Client: The target is a carrier domain-containing protein from Actinomycetes, possibly just one domain of it: MITRDKITAIIAECMALQEGEGVIDYDTEISIDSFSFVWLQHVLEERFEFELEPPGREVMETLNSARSVHRYLAEISPDSVAAAV

The starting design is a 92-residue minibinder: GEAEFRAVERRLATLIKQFKRNESLMREAAAAGSGRAAYERFARQRRGVLLELRRVLTQALADSAGDTTPLAERFKRLFRRLLAVVDYHLSQ

Modelled complex:
Amino acid sequence: MITRDKITAIIAECMALQEGEGVIDYDTEISIDSFSFVWLQHVLEERFEFELEPPGREVMETLNSARSVHRYLAEISPDSVAAAV
Amino acid sequence: GEAEFRAVERRLATLIKQFKRNESLMREAAAAGSGRAAYERFARQRRGVLLELRRVLTQALADSAGDTTPLAERFKRLFRRLLAVVDYHLSQ
């Protein structure tokens, strides 16, 4: 089961590919570029043992926090992802 | 095996970080008005990193082409997706 804390931790790990500081939390606004998103897909597929379809451009524009990523993942894989509240 | 995939993974992470550092330095040079020479130096370094990423990814895909285990398939997806991003940047 993929929880909000696991998603937040994975995004923090993926953002470590950027030069920057600070720990992110669930609602921290972030900018996810294509390299970072591919890395996020890789980590998620490894840890939760399922293949993610790449989101379309319109969806990508909405992914600006761990919360928004959590809502997207819960929508596409409700059996594997805890409800986003 | 897994050790080889993890070594490539670590190398890719380092190269992606270098790419993003050069992009940050380009933005700083433009904002500070540091002159065309500084901006172009960082752009050349950024391109050099992209070329190295392409070399590493192409080699990794070739080395793993015959491996159909679930582990290898996951890493090959990573490599193919990263290579597509690299090729996009090189085409710009």

How does it sit?

Consultant: All structures and binding effects here are predicted, not measured. The binder lays helices 1 and 3 against a target helix. Its Ile16, Phe19, Leu78, Leu82 and Val85 help enclose the target's hydrophobic Phe35, Val38 and Trp39. At one end, binder arginines form salt bridges with target Glu45 and Glu46. At the other, binder Lys20 pairs with target Asp33.

Client: What happens with arginine in place of the binder's Glu9?

Consultant: It ranks about level, so the starting design remains the running best. Both side chains on helix 1 touch target Trp39 and hydrogen-bond to His42. Arginine turns a like-charge encounter with target Glu46 into a salt bridge, but binder Arg74 loses its own bridge to that residue, so the effects may cancel.

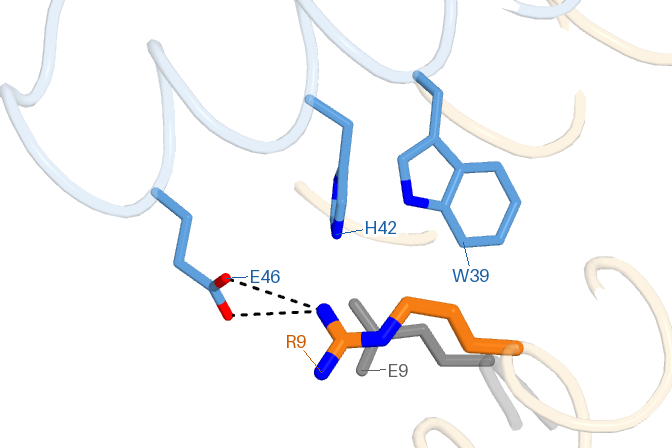
Arginine in place of Glu9 beside target Trp39, His42 and Glu46, with the old side chain gray, the new one orange and target residues blue. Only one of the repeated predictions is pictured each time, with dashes for its possible hydrogen bonds; a bond that most other predictions lack is treated as absent in the text.

Client: And tyrosine in place of Lys20?

Consultant: That comes out far ahead in the prediction and becomes the running best. Lysine, on helix 1, offers a salt bridge to target Asp33 and a hydrogen bond to Ser36. Tyrosine lies against target Leu17, Gln18, Asp33 and Phe35 while hydrogen-bonding to Asp33 and the Ser36 backbone. This site probably suits a ring that covers surface and carries a hydroxyl for its polar groups.

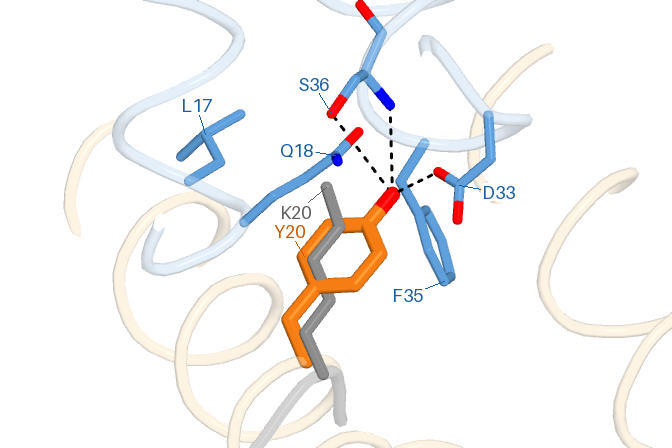
Tyrosine in place of Lys20, with target Leu17, Gln18, Asp33, Phe35 and Ser36.

Client: What about glutamine in place of Tyr20, arginine in place of Gln45, alanine in place of Gly66 and tyrosine in place of Phe79?

Consultant: This step ranks far lower and is dropped. Glutamine hydrogen-bonds to target Asp33 and Ser36 but lacks the ring's contacts with Leu17 and Phe35. The other positions have no steady target contact before or after. That makes position 20 a suspect, although the others could affect the binder's fold.

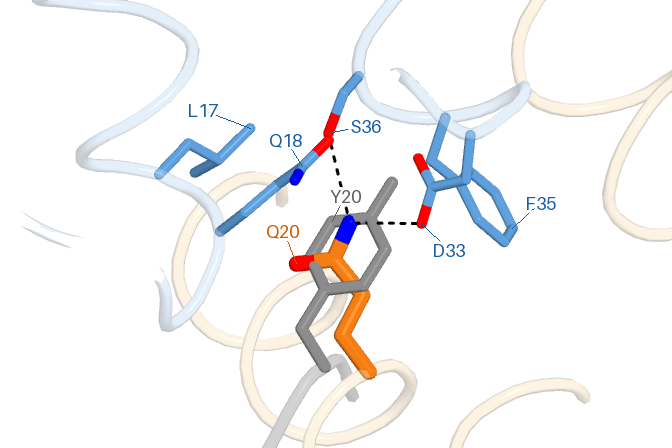
Glutamine in place of Tyr20, with target Leu17, Gln18, Asp33, Phe35 and Ser36.

Client: Suppose we put methionine in place of Ala13, serine in place of Leu78, lysine in place of Leu82 and isoleucine in place of Val85?

Consultant: The design underperforms badly in silico, so none is kept. The original residues cover the target's patch around Phe35, Val38 and Trp39. The altered binder cannot be placed reliably, leaving no new contacts to interpret. Putting polar serine and charged lysine against that greasy patch is a plausible cause.

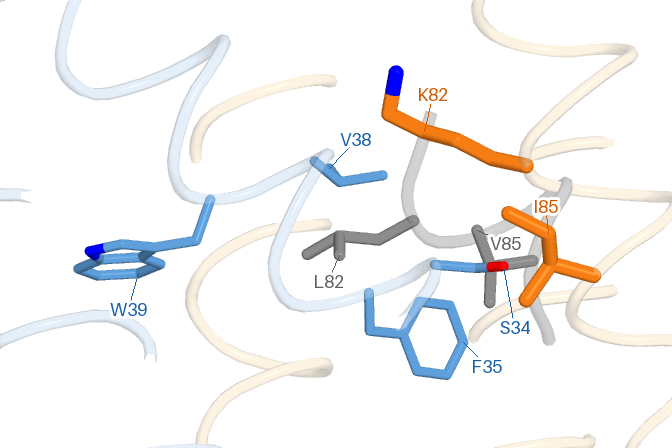
Isoleucine in place of Val85 and lysine in place of Leu82, with target Ser34, Phe35, Val38 and Trp39.

Client: How about aspartate in place of Glu9, isoleucine in place of Ala13, valine in place of Glu23 and alanine in place of Val86?

Consultant: Predicted affinity is about unchanged, and the running best stands. Ile13 adds contact with target Leu17, Val23 removes a negative charge near target Asp33, and Ala86 still reaches target Phe35. However, the shorter Asp9 loses the hydrogen bond to target His42, and binder Ile16 leaves target Trp39. Gains and losses may balance.

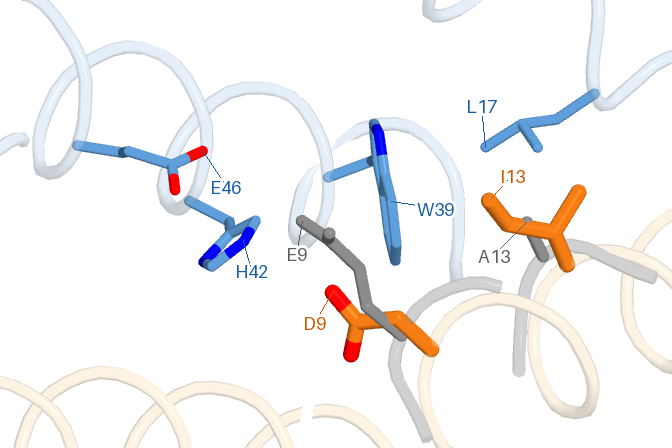
Aspartate in place of Glu9 and isoleucine in place of Ala13, with target Leu17, Trp39, His42 and Glu46.

Client: What comes of threonine in place of Lys17, tyrosine in place of Phe19, and phenylalanine in place of both Arg81 and Leu82?

Consultant: They are expected to reduce affinity greatly and are discarded. On helix 3, Phe81 touches target Val38 and Pro54 but forfeits arginine's salt bridges to Glu45 and Glu51. Thr17 only grazes target Leu17. Tyr19 keeps target Phe35 and Phe82 adds target Trp39, yet binder Tyr20 loses its contact with Phe35. Lost charge pairing and crowding could both contribute.

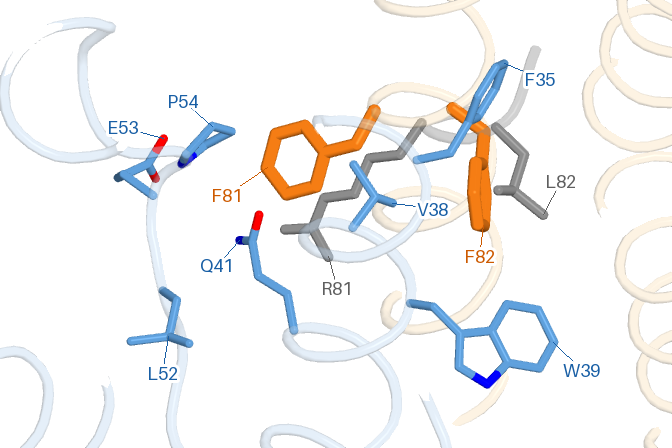
Phenylalanine in place of Arg81 and Leu82, with target residues including Phe35, Val38, Trp39, Gln41 and Pro54.

Client: And alanine in place of Val86, by itself?

Consultant: It roughly ties with the running best and is not adopted. The smaller side chain on helix 3 scarcely reaches target Phe35, suggesting that valine's contact there contributes little.

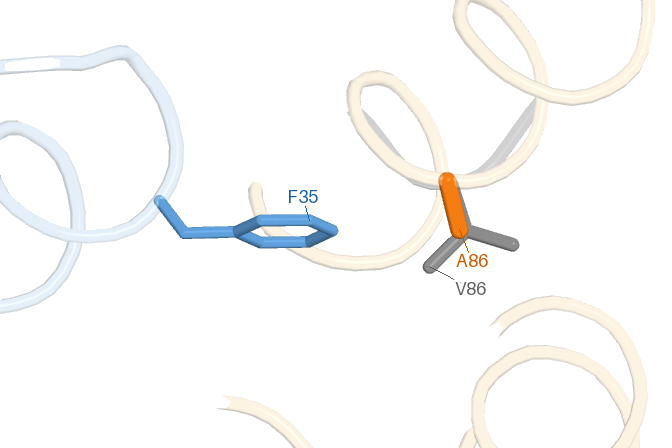
Alanine in place of Val86, with target Phe35.

Client: What does glutamine in place of Tyr20 do alone?

Consultant: It comes out behind in the prediction, so tyrosine stays. Glutamine hydrogen-bonds to target Asp33 and Ser36 but again misses Leu17 and Phe35. With the mutation isolated, it appears that hydrogen bonds cannot make up for the ring's coverage.

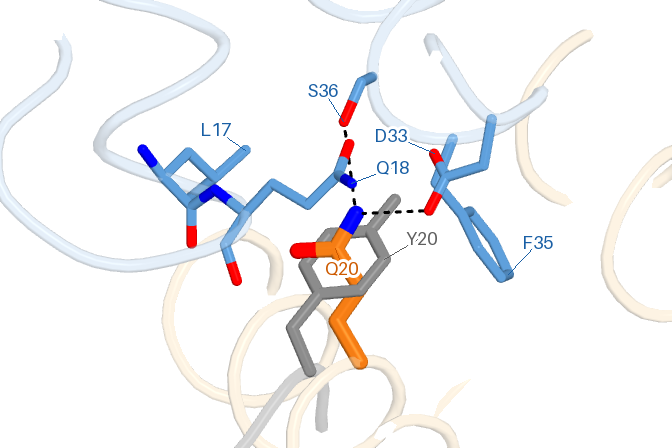
Glutamine in place of Tyr20, beside target Leu17, Gln18, Asp33, Phe35 and Ser36.

Client: What about arginine in place of Glu9, phenylalanine in place of Leu78, alanine in place of Val86 and histidine in place of Tyr88?

Consultant: This step outperforms the running best in silico, and all four mutations carry forward. Phe78, on helix 3, keeps leucine's contacts with target Trp39 and His42 and adds Val38. Arg9 forms a salt bridge with target Glu46, Ala86 touches target Phe35, and position 88 stays off the interface. Since Arg9 and Ala86 each change little alone, fuller coverage by Phe78 is a reasonable explanation, but it is not isolated and the mutations may cooperate.

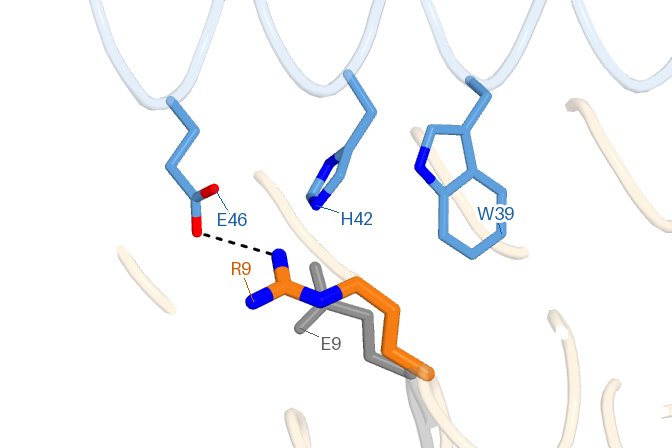
Arginine in place of Glu9, with target Trp39, His42 and Glu46.

Client: How does aspartate in place of Ser24 fare?

Consultant: It ranks about the same, and serine stays. Serine on helix 1 hydrogen-bonds to Glu19 in a target loop, whereas aspartate merely brushes target Gln18. That peripheral bond seems dispensable, perhaps because water can replace it.

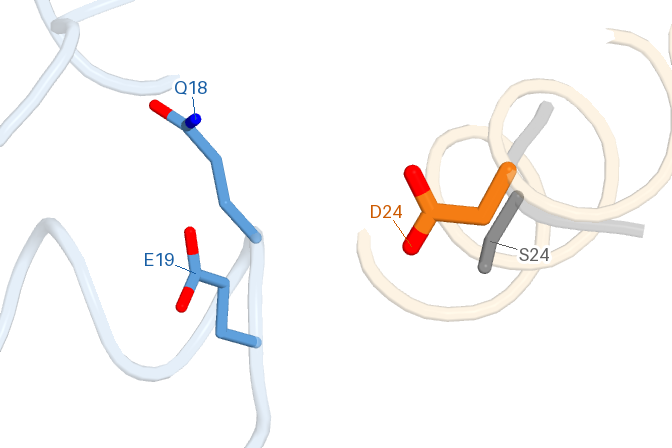
Aspartate in place of Ser24, with target Gln18 and Glu19.

Client: And asparagine in place of Arg9, leucine in place of Phe19, alanine in place of Ser24 and valine in place of Leu50?

Consultant: The combination falls far behind in the prediction and is set aside. Asn9 keeps the hydrogen bond to target His42 but loses Trp39 and Glu46, and Ala24 cannot bond to target Glu19. Leu19 still meets target Phe35, but binder Ile16, Tyr20 and the shortened position 50 on helix 2 no longer rest against that ring. Thinner coverage of the target's aromatics may explain the drop, despite new hydrogen bonds from Tyr20.

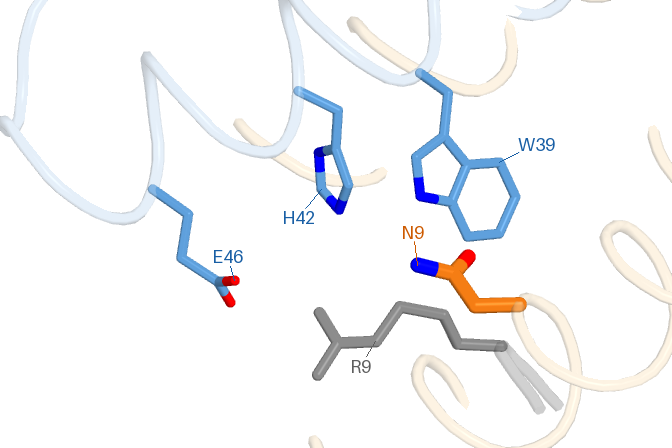
Asparagine in place of Arg9, with target Trp39, His42 and Glu46.

Client: Suppose we take glutamate in place of Arg9, valine in place of Lys17, tyrosine in place of Ser24 and lysine in place of Arg77?

Consultant: Expected affinity hardly moves, so the running best holds. Glu9 gives up the bridge to target Glu46 but retains Trp39 and His42, while Tyr24 loses the bond to target Glu19. Val17 preserves contact with target Leu17, and Lys77 pairs with target Glu45 and also Glu51. Arginine at position 9 looks optional, at least in this company.

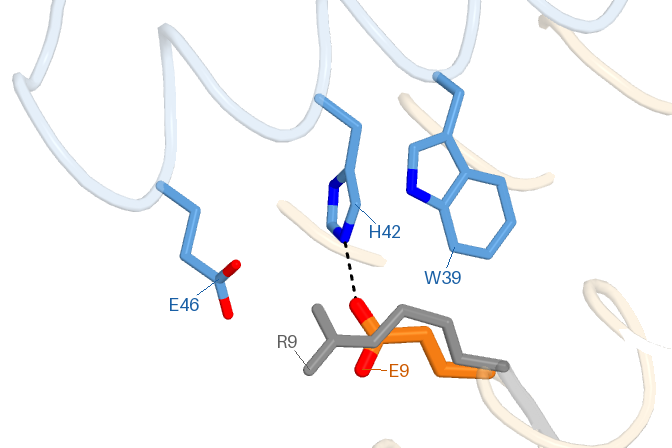
Glutamate in place of Arg9, with target Trp39, His42 and Glu46.

Client: What of methionine in place of Leu12?

Consultant: It performs comparably in silico and is not kept. Either side chain on helix 1 only skims target Trp39, so methionine's flexibility apparently adds nothing. Binder Ala86 loses contact with target Phe35 at no evident cost.

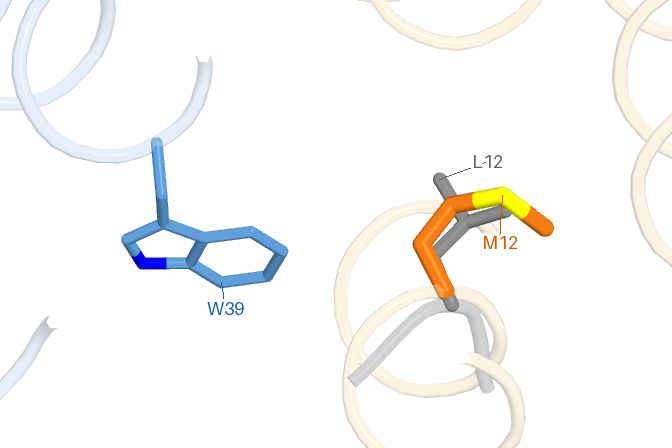
Methionine in place of Leu12, with target Trp39.

Client: How about tryptophan in place of Tyr20, alanine in place of Leu50, lysine in place of Phe75 and histidine in place of Phe78?

Consultant: That ranks far lower, leaving the running best intact. Trp20 hydrogen-bonds to target Asp33 but misses Leu17 and Phe35 despite its size. Ala50 loses target Phe35, and Lys75 loses target His42. His78 meets the same residues as phenylalanine, though with a more polar ring. Hydrophobic contact seems to erode in several places, so no single mutation takes the blame.

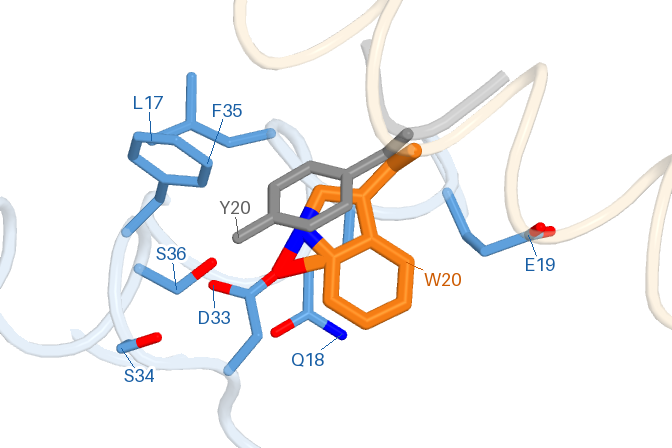
Tryptophan in place of Tyr20, with target residues including Leu17, Gln18, Asp33 and Phe35.

Client: And arginine in place of Tyr20, glutamate in place of Arg21, valine in place of Leu53 and methionine in place of Arg77?

Consultant: This step is expected to reduce affinity sharply and is rejected. Arg20 gains a salt bridge with target Asp33 but gives up Leu17 and Phe35. Glu21 and Met77 lose the bridges to target Glu19 and Glu45 respectively, and Val53 falls short of target Phe35. The new charge pair probably cannot repay those combined losses.

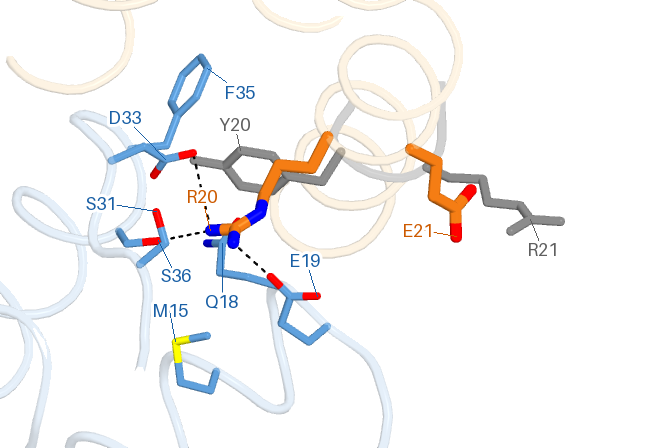
Arginine in place of Tyr20 and glutamate in place of Arg21, with target residues including Gln18, Glu19, Asp33, Phe35 and Ser36.

Client: What does isoleucine in place of Phe19 do?

Consultant: It comes out about even in the prediction, and phenylalanine stays. Both rest against target Phe35, suggesting that this helix 1 position can do its job without an aromatic ring.

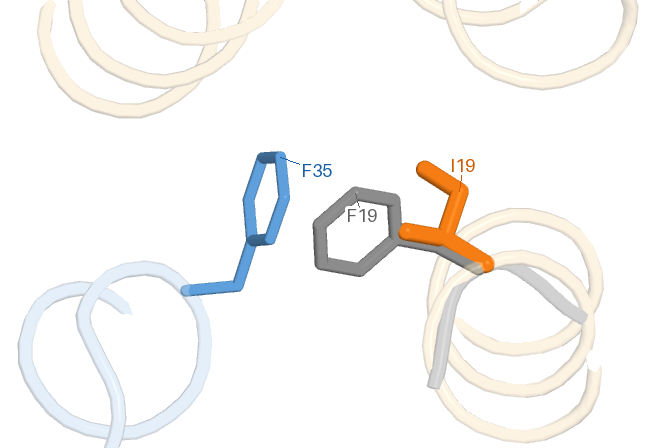
Isoleucine in place of Phe19, with target Phe35.

Client: Which design is best overall?

Consultant: The one carrying Arg9, Tyr20, Phe78, Ala86 and His88. It ranks far higher than the start, with a confidently predicted interface: GEAEFRAVRRRLATLIKQFYRNESLMREAAAAGSGRAAYERFARQRRGVLLELRRVLTQALADSAGDTTPLAERFKRFFRRLLAVADHHLSQ

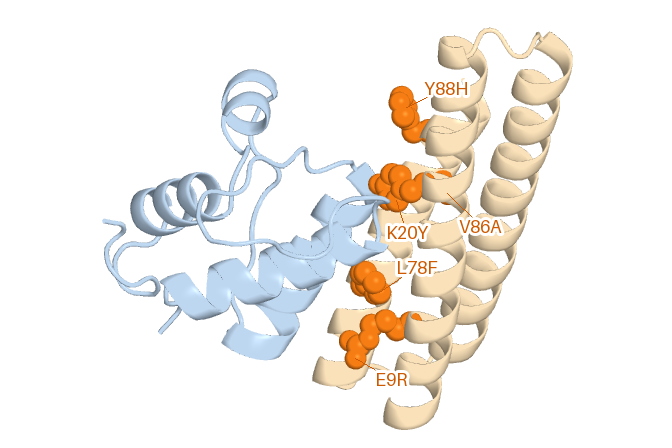
The whole final complex, with the target pale blue, the binder pale orange and side chains that differ from the start as orange spheres.

Client: So what does this target want from a binder?

Consultant: The predictions favor hydrophobic coverage of target Phe35, Val38 and Trp39, bordered by positive charges. The clearest preference is tyrosine at binder position 20, spanning target Leu17 and Phe35 while still hydrogen-bonding. The favored design also has nonpolar side chains at binder positions 16, 19, 50, 53, 75, 82 and 85, with phenylalanine at 78. Its basic residues at 21, 77 and 81 face target Glu19 and Glu45. Those preferences rest largely on contacts and combined mutations, so they are less certain.

Binder positions 9, 12, 19, 24 and 86 each tolerate the single mutation tried there. The predictions disfavor replacing Tyr20, even with another hydrogen-bonding residue. They also disfavor combinations that put polar residues at 75, 78 or 82, shorten Leu50 or Leu53, or remove the positive charges facing target Glu19 and Glu45.